A nanobody against an HTH HARE-type domain-containing protein

The target, an HTH HARE-type domain-containing protein from Actinomycetes: MSAPDLNPNPDPNAAAAWMAARIEERGWLPQDLAVQHIAKHFGKDLTYTNESGNPAISRKVLAAFRQLTEGTVIWERGAKEWRRRPRDPAARQSD

The starting binder, a nanobody of 126 residues: EVQLVESGGGLVQPGGSLRLSCAASGRTSRIYQMAWFRQAPGQEREFVAGIGLITGRTLYADSVRGRFTNSRDNSKNTLYLQMNSLRAEDTAVYYCAAGRRVIFREELYRSDMDYWGQGTLVTVSS

In silico complex, binder last:
């Protein structure tokens, strides 16, 4: 008995919070690890197969993640991962 | 909306202890950061202690580190601040605050917080 991820109300905010927690704990989060974890533990409806045939995280989850982490996380295109934003002088142009 | 109600303030002698409580209600499912700030008369509101609600990571201003402890009771949706070894300079109105963003910095600013309580007065005096 046995599909522990039967969630009739998938929650993009919960998946996004997990992504943020992973970065807080480890400093970084690879996209392929994130999509696999989200499908398994938060529900397949929060992922999809993109036009290249690869698993991808839904736009709703990514939008929630960007709101949660606004200004505190960067995307590293070459490594395909999110990381904590390093000390960034341009990002501290506050006024 | 989210409402925060502080309690537990009062008069205490130097060296004494108090425990502040902050009860959160409303749409709390999207709160990911909570904190205590304080404001003494004529001073700016300053950061005291913070706790991240996803991982439980705690942060403390240097002036209170080792004397104050944040903790949370998830079943009661309540944040606590245990204040030990109180000093006259701890006299202030203490505010509970909550934010919708996860903050990875080692300090929290007022601009990180989206919701504020009404405050509870702590007076440390002989």
């Amino acid at each position: 008995m046995s599909a522990p991820d039967l969630n009739p109300n998938p929650d993009p905010n919960a998946a996004a919070a997990w992504m943020a927690a992973r970065i807080e704990e480890r400093g970084w989060l690879p996209q392929d690890l994130a999509v696999q974890h989200i499908a398994k533990h938060f529900g397949k409806d929060l992922t999809y197969t993109n036009e290249s045939g690869n698993p991808a995280i839904s736009r709703k989850v990514l939008a929630a993640f960007r709101q949660l982490t606004e200004g505190t996380v960067i995307w590293e295109r070459g490594a395909k991962e999110w990381r904590r934003r390093p000390r960034d002088p341009a990002a501290r142009q506050s006024d | 909306e989210v409402q925060l109600v502080e309690s537990g303030g009062g008069l205490v002698q130097p060296g004494g202890s108090l425990r502040l409580s902050c009860a959160a209600s409303g749409r709390t499912s999207r709160i990911y950061q909570m904190a205590w700030f304080r404001q003494a008369p004529g001073q700016e509101r300053e950061f005291v202690a913070g706790i991240g609600l996803i991982t439980g990571r705690t942060l403390y201003a240097d002036s209170v580190r080792g004397r104050f402890t944040n903790s949370r009771d998830n079943s009661k949706n309540t944040l606590y601040l245990q204040m030990n070894s109180l000093r006259a300079e701890d006299t202030a109105v203490y505010y509970c605050a909550a934010g919708r963003r996860v903050i990875f910095r080692e300090e929290l600013y007022r601009s990180d917080m989206d919701y504020w309580g009404q405050g509870t007065l702590v007076t440390v005096s002989s």

The site is largely helical, with the target's Ala17, Ala20, Ala21, Ile23 and Leu68 offering nonpolar surface beside the acidic Glu24 and Glu25. All three of the binder's variable loops reach it. In CDR1, Arg30 and Tyr32 touch the target; in CDR2, Ile54, Thr55 and Arg57; and in CDR3, Arg101, Val102 and Phe104. Numbering runs sequentially along each chain and follows no antibody scheme.

All structures and binding effects here are computed rather than measured, so any of them may be mistaken. Each variant is made from the running best, initially the starting binder, and compared with it.

If I54V is introduced into the binder, binding to the target is predicted to weaken. Ile54 in CDR2 rests against the target's Ala17 and Ala21, and valine offers the same branched, nonpolar character with one carbon fewer. A little lost packing could be responsible, but the variant has no reliable modelled pose against which to check. The starting binder remains the running best.

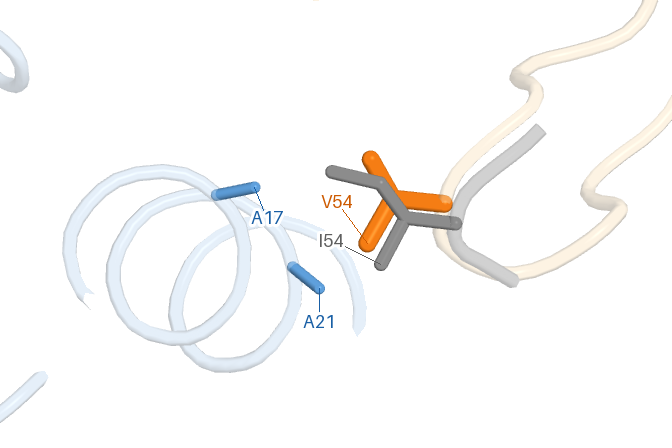
I54V beside the target's Ala17 and Ala21, with the old side chain gray, the new one orange and the target's residues blue. Here and below, any dashes link polar atoms that lie close in one sampled model; the text follows the consensus of the predictions, so the two can differ.

As for G99A, the binder ends up binding worse in the prediction. Gly99, near the start of CDR3, has no steady contact with the target, and the alanine variant cannot be placed with confidence. The contacts offer no explanation, though glycine may permit a loop shape that an added methyl group hinders. Gly99 stays.

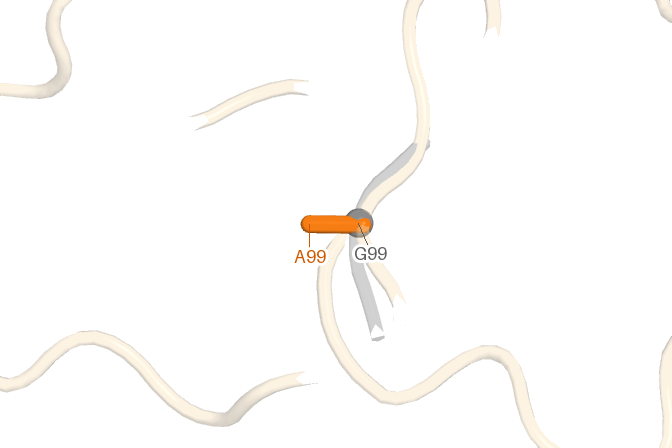
G99A laid onto the earlier design's pose, with no target residue close enough to be drawn.

Here's the takeaway for R101T: predicted binding deteriorates. Arg101 in CDR3 lies against the target's Leu68 and hydrogen bonds to the backbone of Glu70. Threonine is much shorter and uncharged, so it plausibly cannot do both jobs, although its pose is too uncertain to say. The arginine is kept.

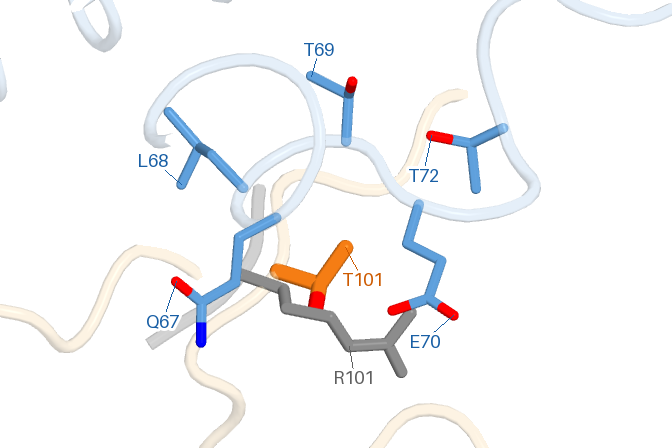
R101T with the target's Gln67, Leu68, Thr69, Glu70 and Thr72.

Predicted affinity for the V102I variant goes down sharply. Val102 in CDR3 touches the target's Ala20 and Leu68, and its backbone hydrogen bonds to the backbone of Leu68. Such a bond holds the two chains close, which may leave no room for even one extra carbon. No dependable pose emerges for isoleucine, and valine stays.

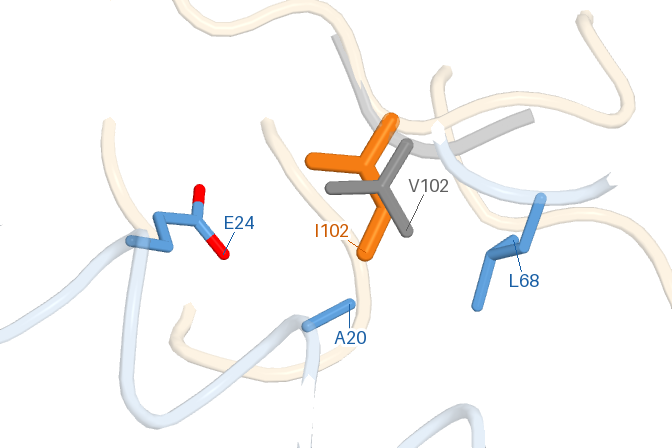
V102I with the target's Ala20, Glu24 and Leu68.

The variant combining T55H and R57H shows reduced binding in the prediction. Both original CDR2 residues engage the target's Glu24: Thr55 through a hydrogen bond, while also touching Ala21 and Glu25, and Arg57 through a salt bridge. Histidine is bulkier than threonine and, being mostly neutral, a poor substitute for arginine's charge. The new pose is uncertain and the blame cannot be divided, so both replacements are dropped without a verdict on either alone.

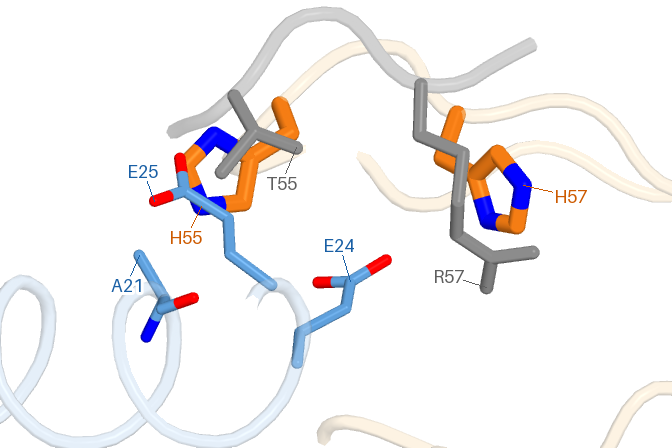
T55H and R57H with the target's Ala21, Glu24 and Glu25.

If G52S is introduced, binding is expected to improve. Gly52 in CDR2 makes no lasting contact, whereas serine hydrogen bonds to the target's Glu24, and the binder's Ile54 now also reaches Leu68. A small hydroxyl seems well suited here, giving the carboxylate another partner while adding little bulk. This variant becomes the running best.

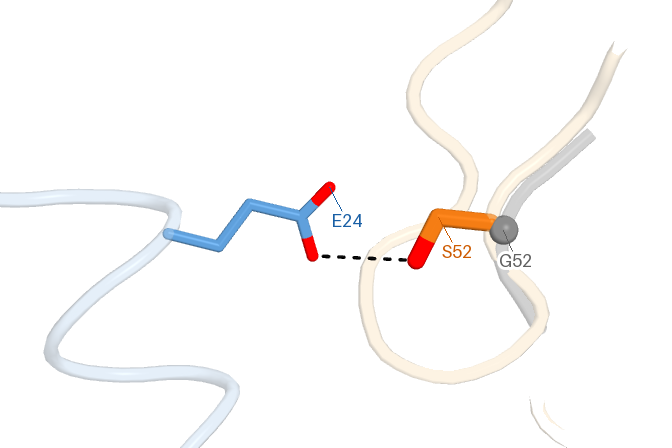
G52S with the target's Glu24.

As for I54V, now made alongside Ser52, the binder ends up with better predicted binding. Valine keeps the contacts with the target's Ala17 and Ala21 and gives up the one with Leu68, which does not by itself explain a gain. The same replacement was unfavorable in the starting binder, so its effect depends on its neighbor: perhaps Ser52 seats the loop in a way that suits the smaller side chain. The running best now carries Ser52 and Val54.

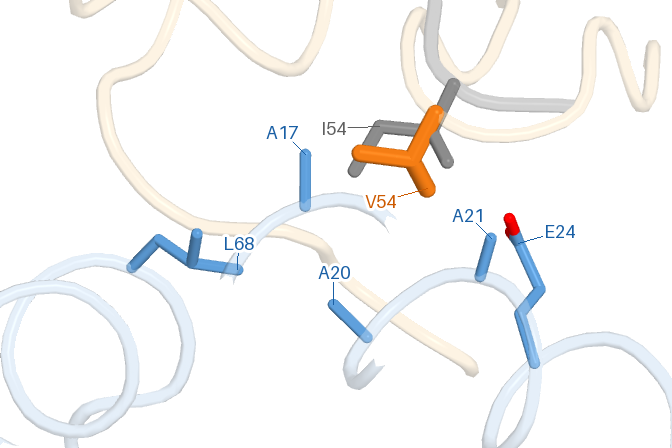
I54V with the target's Ala17, Ala20, Ala21, Glu24 and Leu68.

Here's the takeaway for Y109R: modelled binding deteriorates badly. In the running best, Tyr109 of CDR3 lies against the target's Ala91 and Arg92, while arginine finds no steady contact, possibly because like charges repel. The disturbance spreads. The binder's Arg57 loses its salt bridge to Glu24 and comes near the positive Arg84, Arg101 loses its hydrogen bond to Glu70, and Val54 leaves Ala17. A new contact between Phe104 and the target's Thr69 appears to be little compensation, and Tyr109 is kept.

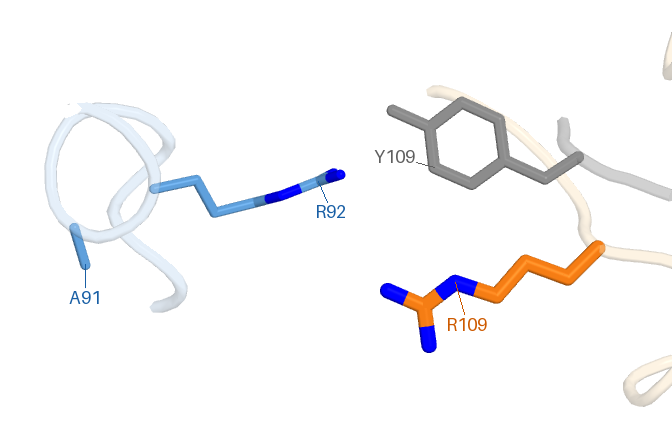
Y109R with the target's Ala91 and Arg92.

Predicted affinity for the S111R variant falls steeply. Ser111 in CDR3 only grazes the target's Asp95. Arginine might seem a natural partner for that acid, but the variant yields no trustworthy pose. Its bulk, or its charge near a stretch that also holds the target's Arg92, may be the difficulty. The replacement is discarded.

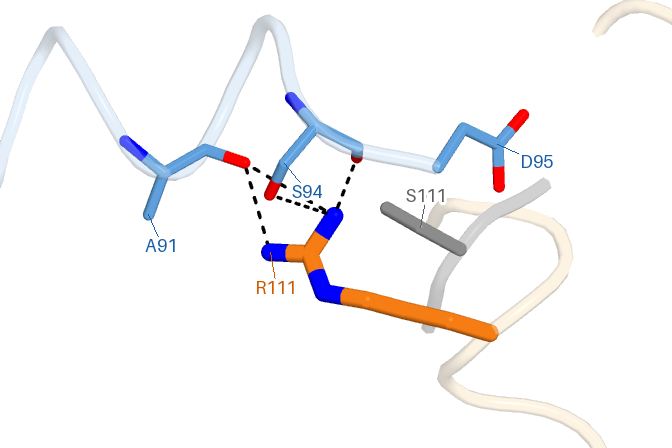
S111R with the target's Ala91, Ser94 and Asp95.

The S111E variant shows essentially unchanged binding in the prediction. Glutamate makes no steady target contact, and the binder's Arg57 loses its salt bridge to Glu24 at no evident net cost. Since a fairly long acidic side chain is tolerated, arginine's trouble here may owe more to charge than to size. The running best keeps Ser111.

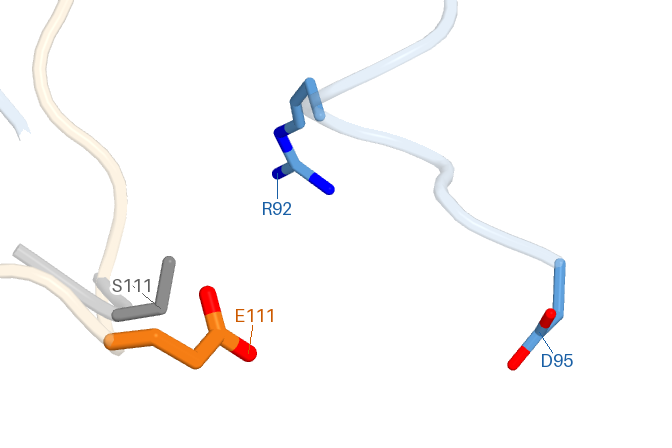
S111E with the target's Arg92 and Asp95.

If Y32P is introduced, binding is predicted to weaken greatly. Tyr32 in CDR1 sits against the target's Leu68, and proline still touches it. Elsewhere, however, the binder's Val102 loses its packing against Leu68 and Arg57 its packing against Glu24. Proline removes the aromatic ring and hydroxyl and constrains the backbone, which could unsettle the neighboring loops. Tyr32 stays.

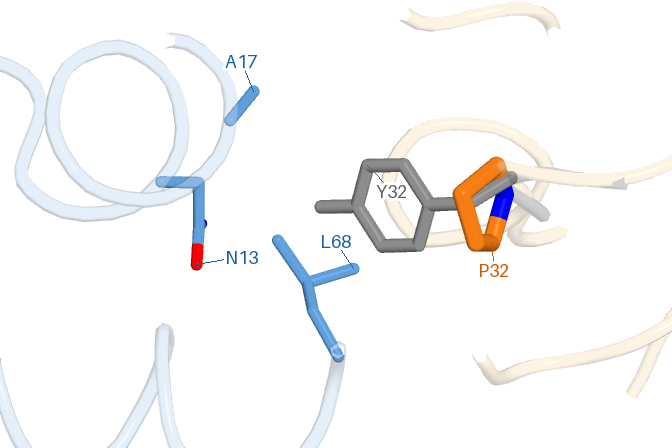
Y32P with the target's Asn13, Ala17 and Leu68.

As for R105D together with Y109R, the binder ends up binding worse in the model. Arg105 in CDR3 has no steady contact, but aspartate forms a salt bridge with the target's Arg87, as does the binder's Asp112. Meanwhile, arginine at 109 trades tyrosine's contacts with Ala91 and Arg92 for a place against Arg87 and Arg92, both of like charge, and Val54 leaves Ala17. The loss is milder than with Y109R alone, suggesting that the aspartate offsets part of the harm. The pair is not carried forward.

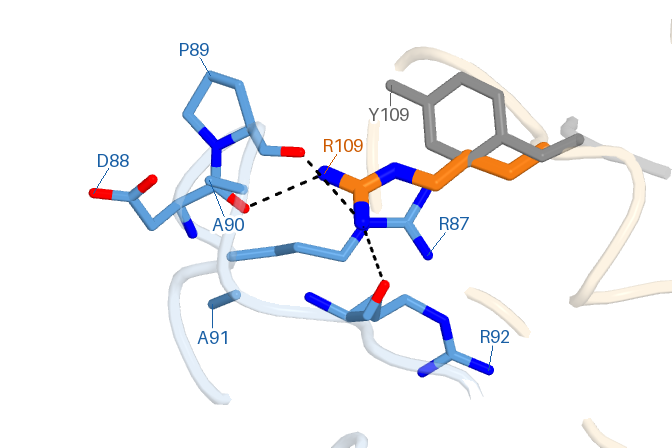
Y109R with the target's Arg87, Asp88, Pro89, Ala90, Ala91 and Arg92.

Here's the takeaway for V54I with R100K: computed binding deteriorates. Isoleucine at 54 touches the target's Ala20 and Ala21, where valine touches Ala17 and Ala21. In CDR3, Arg100 brushes Gln67 and Leu68, lysine brushes only Leu68, and the neighboring Arg101 stops packing against Glu70. The result agrees with the earlier preference for valine alongside Ser52, but the lysine's share is unknown. Neither replacement is kept.

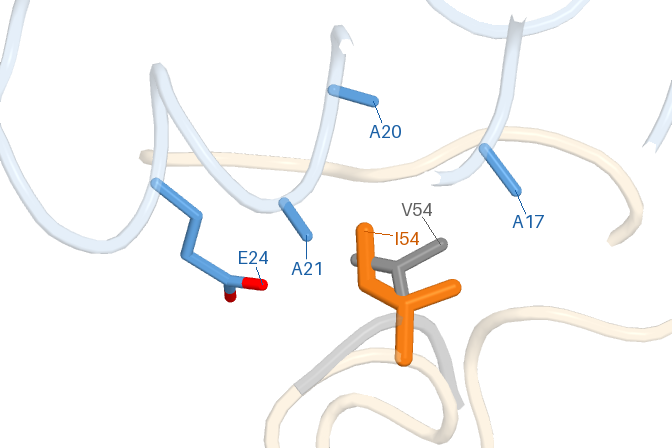
V54I with the target's Ala17, Ala20, Ala21 and Glu24.

Predicted affinity for the V102H variant drops a long way. Histidine retains the backbone hydrogen bond to the target's Leu68 and adds a hydrogen bond to Glu24, but loses valine's packing against Leu68 and its backbone hydrogen bond to Thr72. CDR2 suffers too, as Ser52 lets go of Glu24, Val54 of Ala21 and Thr55 of Glu25. Taken with V102I, this points to a tight space in which larger side chains crowd the interface, even if they make a new bond. Val102 remains.

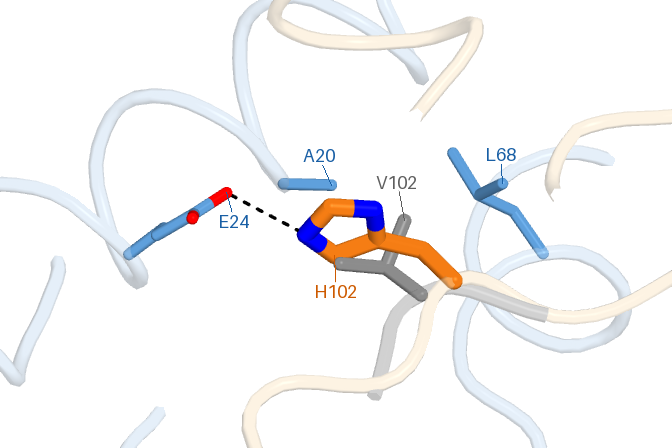
V102H with the target's Ala20, Glu24 and Leu68.

The Y32F variant shows reduced binding in the model. Phenylalanine lies against the target's Leu68 just as tyrosine does, so the contacts do not account for the loss. The only chemical difference is the hydroxyl, which proline also lacks, and which may help organize the binder's loops or interact with water. The running best retains tyrosine.

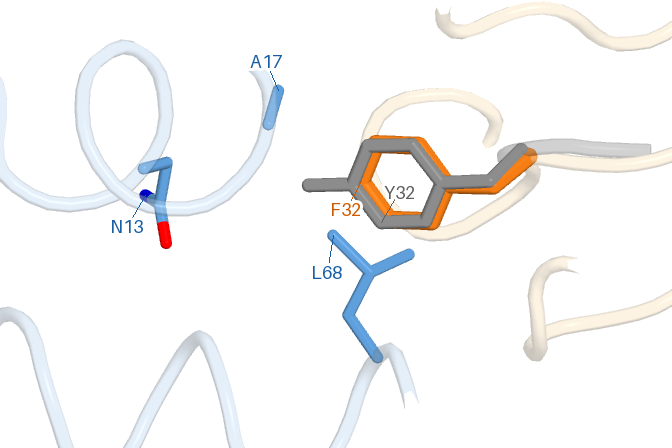
Y32F with the target's Asn13, Ala17 and Leu68.

If R101Q is introduced, binding is expected to weaken severely. Glutamine preserves the hydrogen bond to the backbone of the target's Glu70 but loses arginine's packing against Leu68 and Glu70, and the binder shifts. Its Val102 gains contact with Ala20 and Phe104 a backbone hydrogen bond to Arg84, while the bonds from Ser52 to Glu24 and from Val102 to Thr72 disappear. Since threonine is also unfavorable, this position probably needs arginine's length or charge as well as a hydrogen bond donor. Arg101 stays.

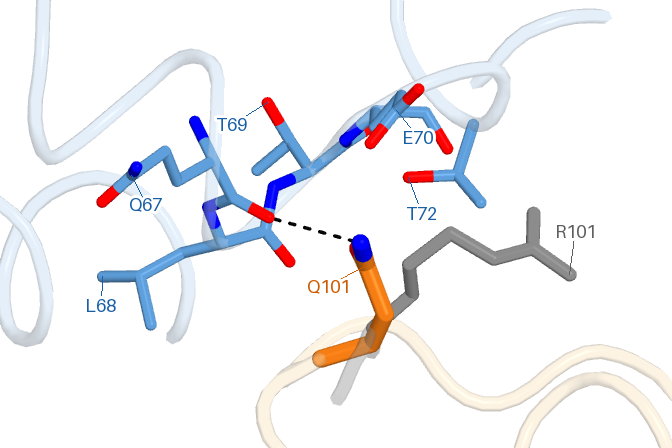
R101Q with the target's Gln67, Leu68, Thr69, Glu70 and Thr72.

As for R105D together with R110A, the binder ends up with better predicted binding. Aspartate at 105 again replaces an unengaged arginine and forms a salt bridge with the target's Arg87. The binder's Asp112 pairs with Arg87 too, and Tyr109 now lies against it. Alanine at 110 makes no steady contact, giving up only arginine's faint touch on Asp95. Removing two positive charges and adding a negative one plausibly suits this arginine-bearing stretch of the target, though neither replacement is tried alone and the credit cannot be assigned. Both join the running best.

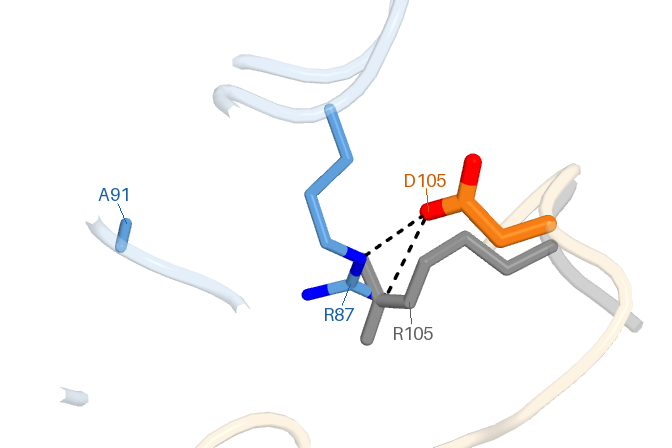
R105D with the target's Arg87 and Ala91.

The best design overall carries G52S, I54V, R105D and R110A. It is predicted to bind far better than the starting binder, and its interface is modelled with confidence.

Its sequence is: EVQLVESGGGLVQPGGSLRLSCAASGRTSRIYQMAWFRQAPGQEREFVAGISLVTGRTLYADSVRGRFTNSRDNSKNTLYLQMNSLRAEDTAVYYCAAGRRVIFDEELYASDMDYWGQGTLVTVSS

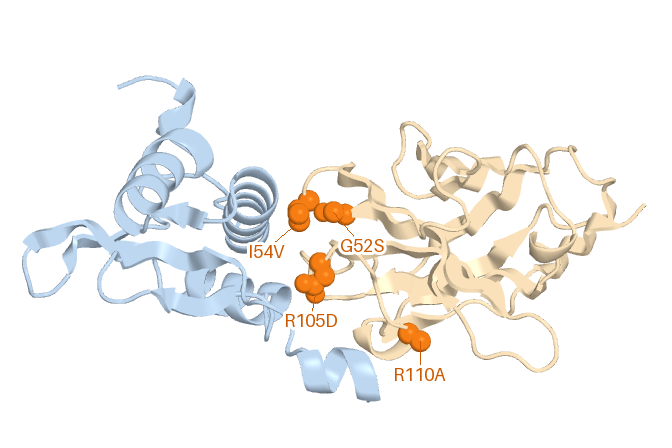
The whole final complex, with the target pale blue, the binder pale orange and the side chains that differ from the start as orange spheres.

The predictions favor a binder that meets this target in three places. Around the target's Glu24, they favor hydrogen bond donors in CDR2: the small hydroxyls of Ser52 and Thr55, with Arg57 supplying a positive charge. Once Ser52 is present, the compact Val54 suits Ala17 and Ala21. Around the target's Leu68, they favor Tyr32 with its hydroxyl, the long Arg101 reaching Glu70, and a small nonpolar Val102 whose backbone bonds to Leu68 and Thr72. Next to these, the binder's Phe104 spreads across Ile23, Glu24, Thr72, Val73 and Arg84, although no variant tests it. At the target's Arg87 and Arg92, they favor acidic and aromatic partners, with Asp105 and Asp112 pairing with Arg87, and Tyr109 packing against both arginines and hydrogen bonding to Arg92.

The predictions disfavor arginine at binder positions 109 and 111, larger side chains at 102, shorter neutral ones at 101, proline or phenylalanine at 32, alanine at 99, and histidines at 55 and 57 together. They also suggest judging a new hydrogen bond by what it displaces, and reconsidering a rejected replacement once its neighbors have changed.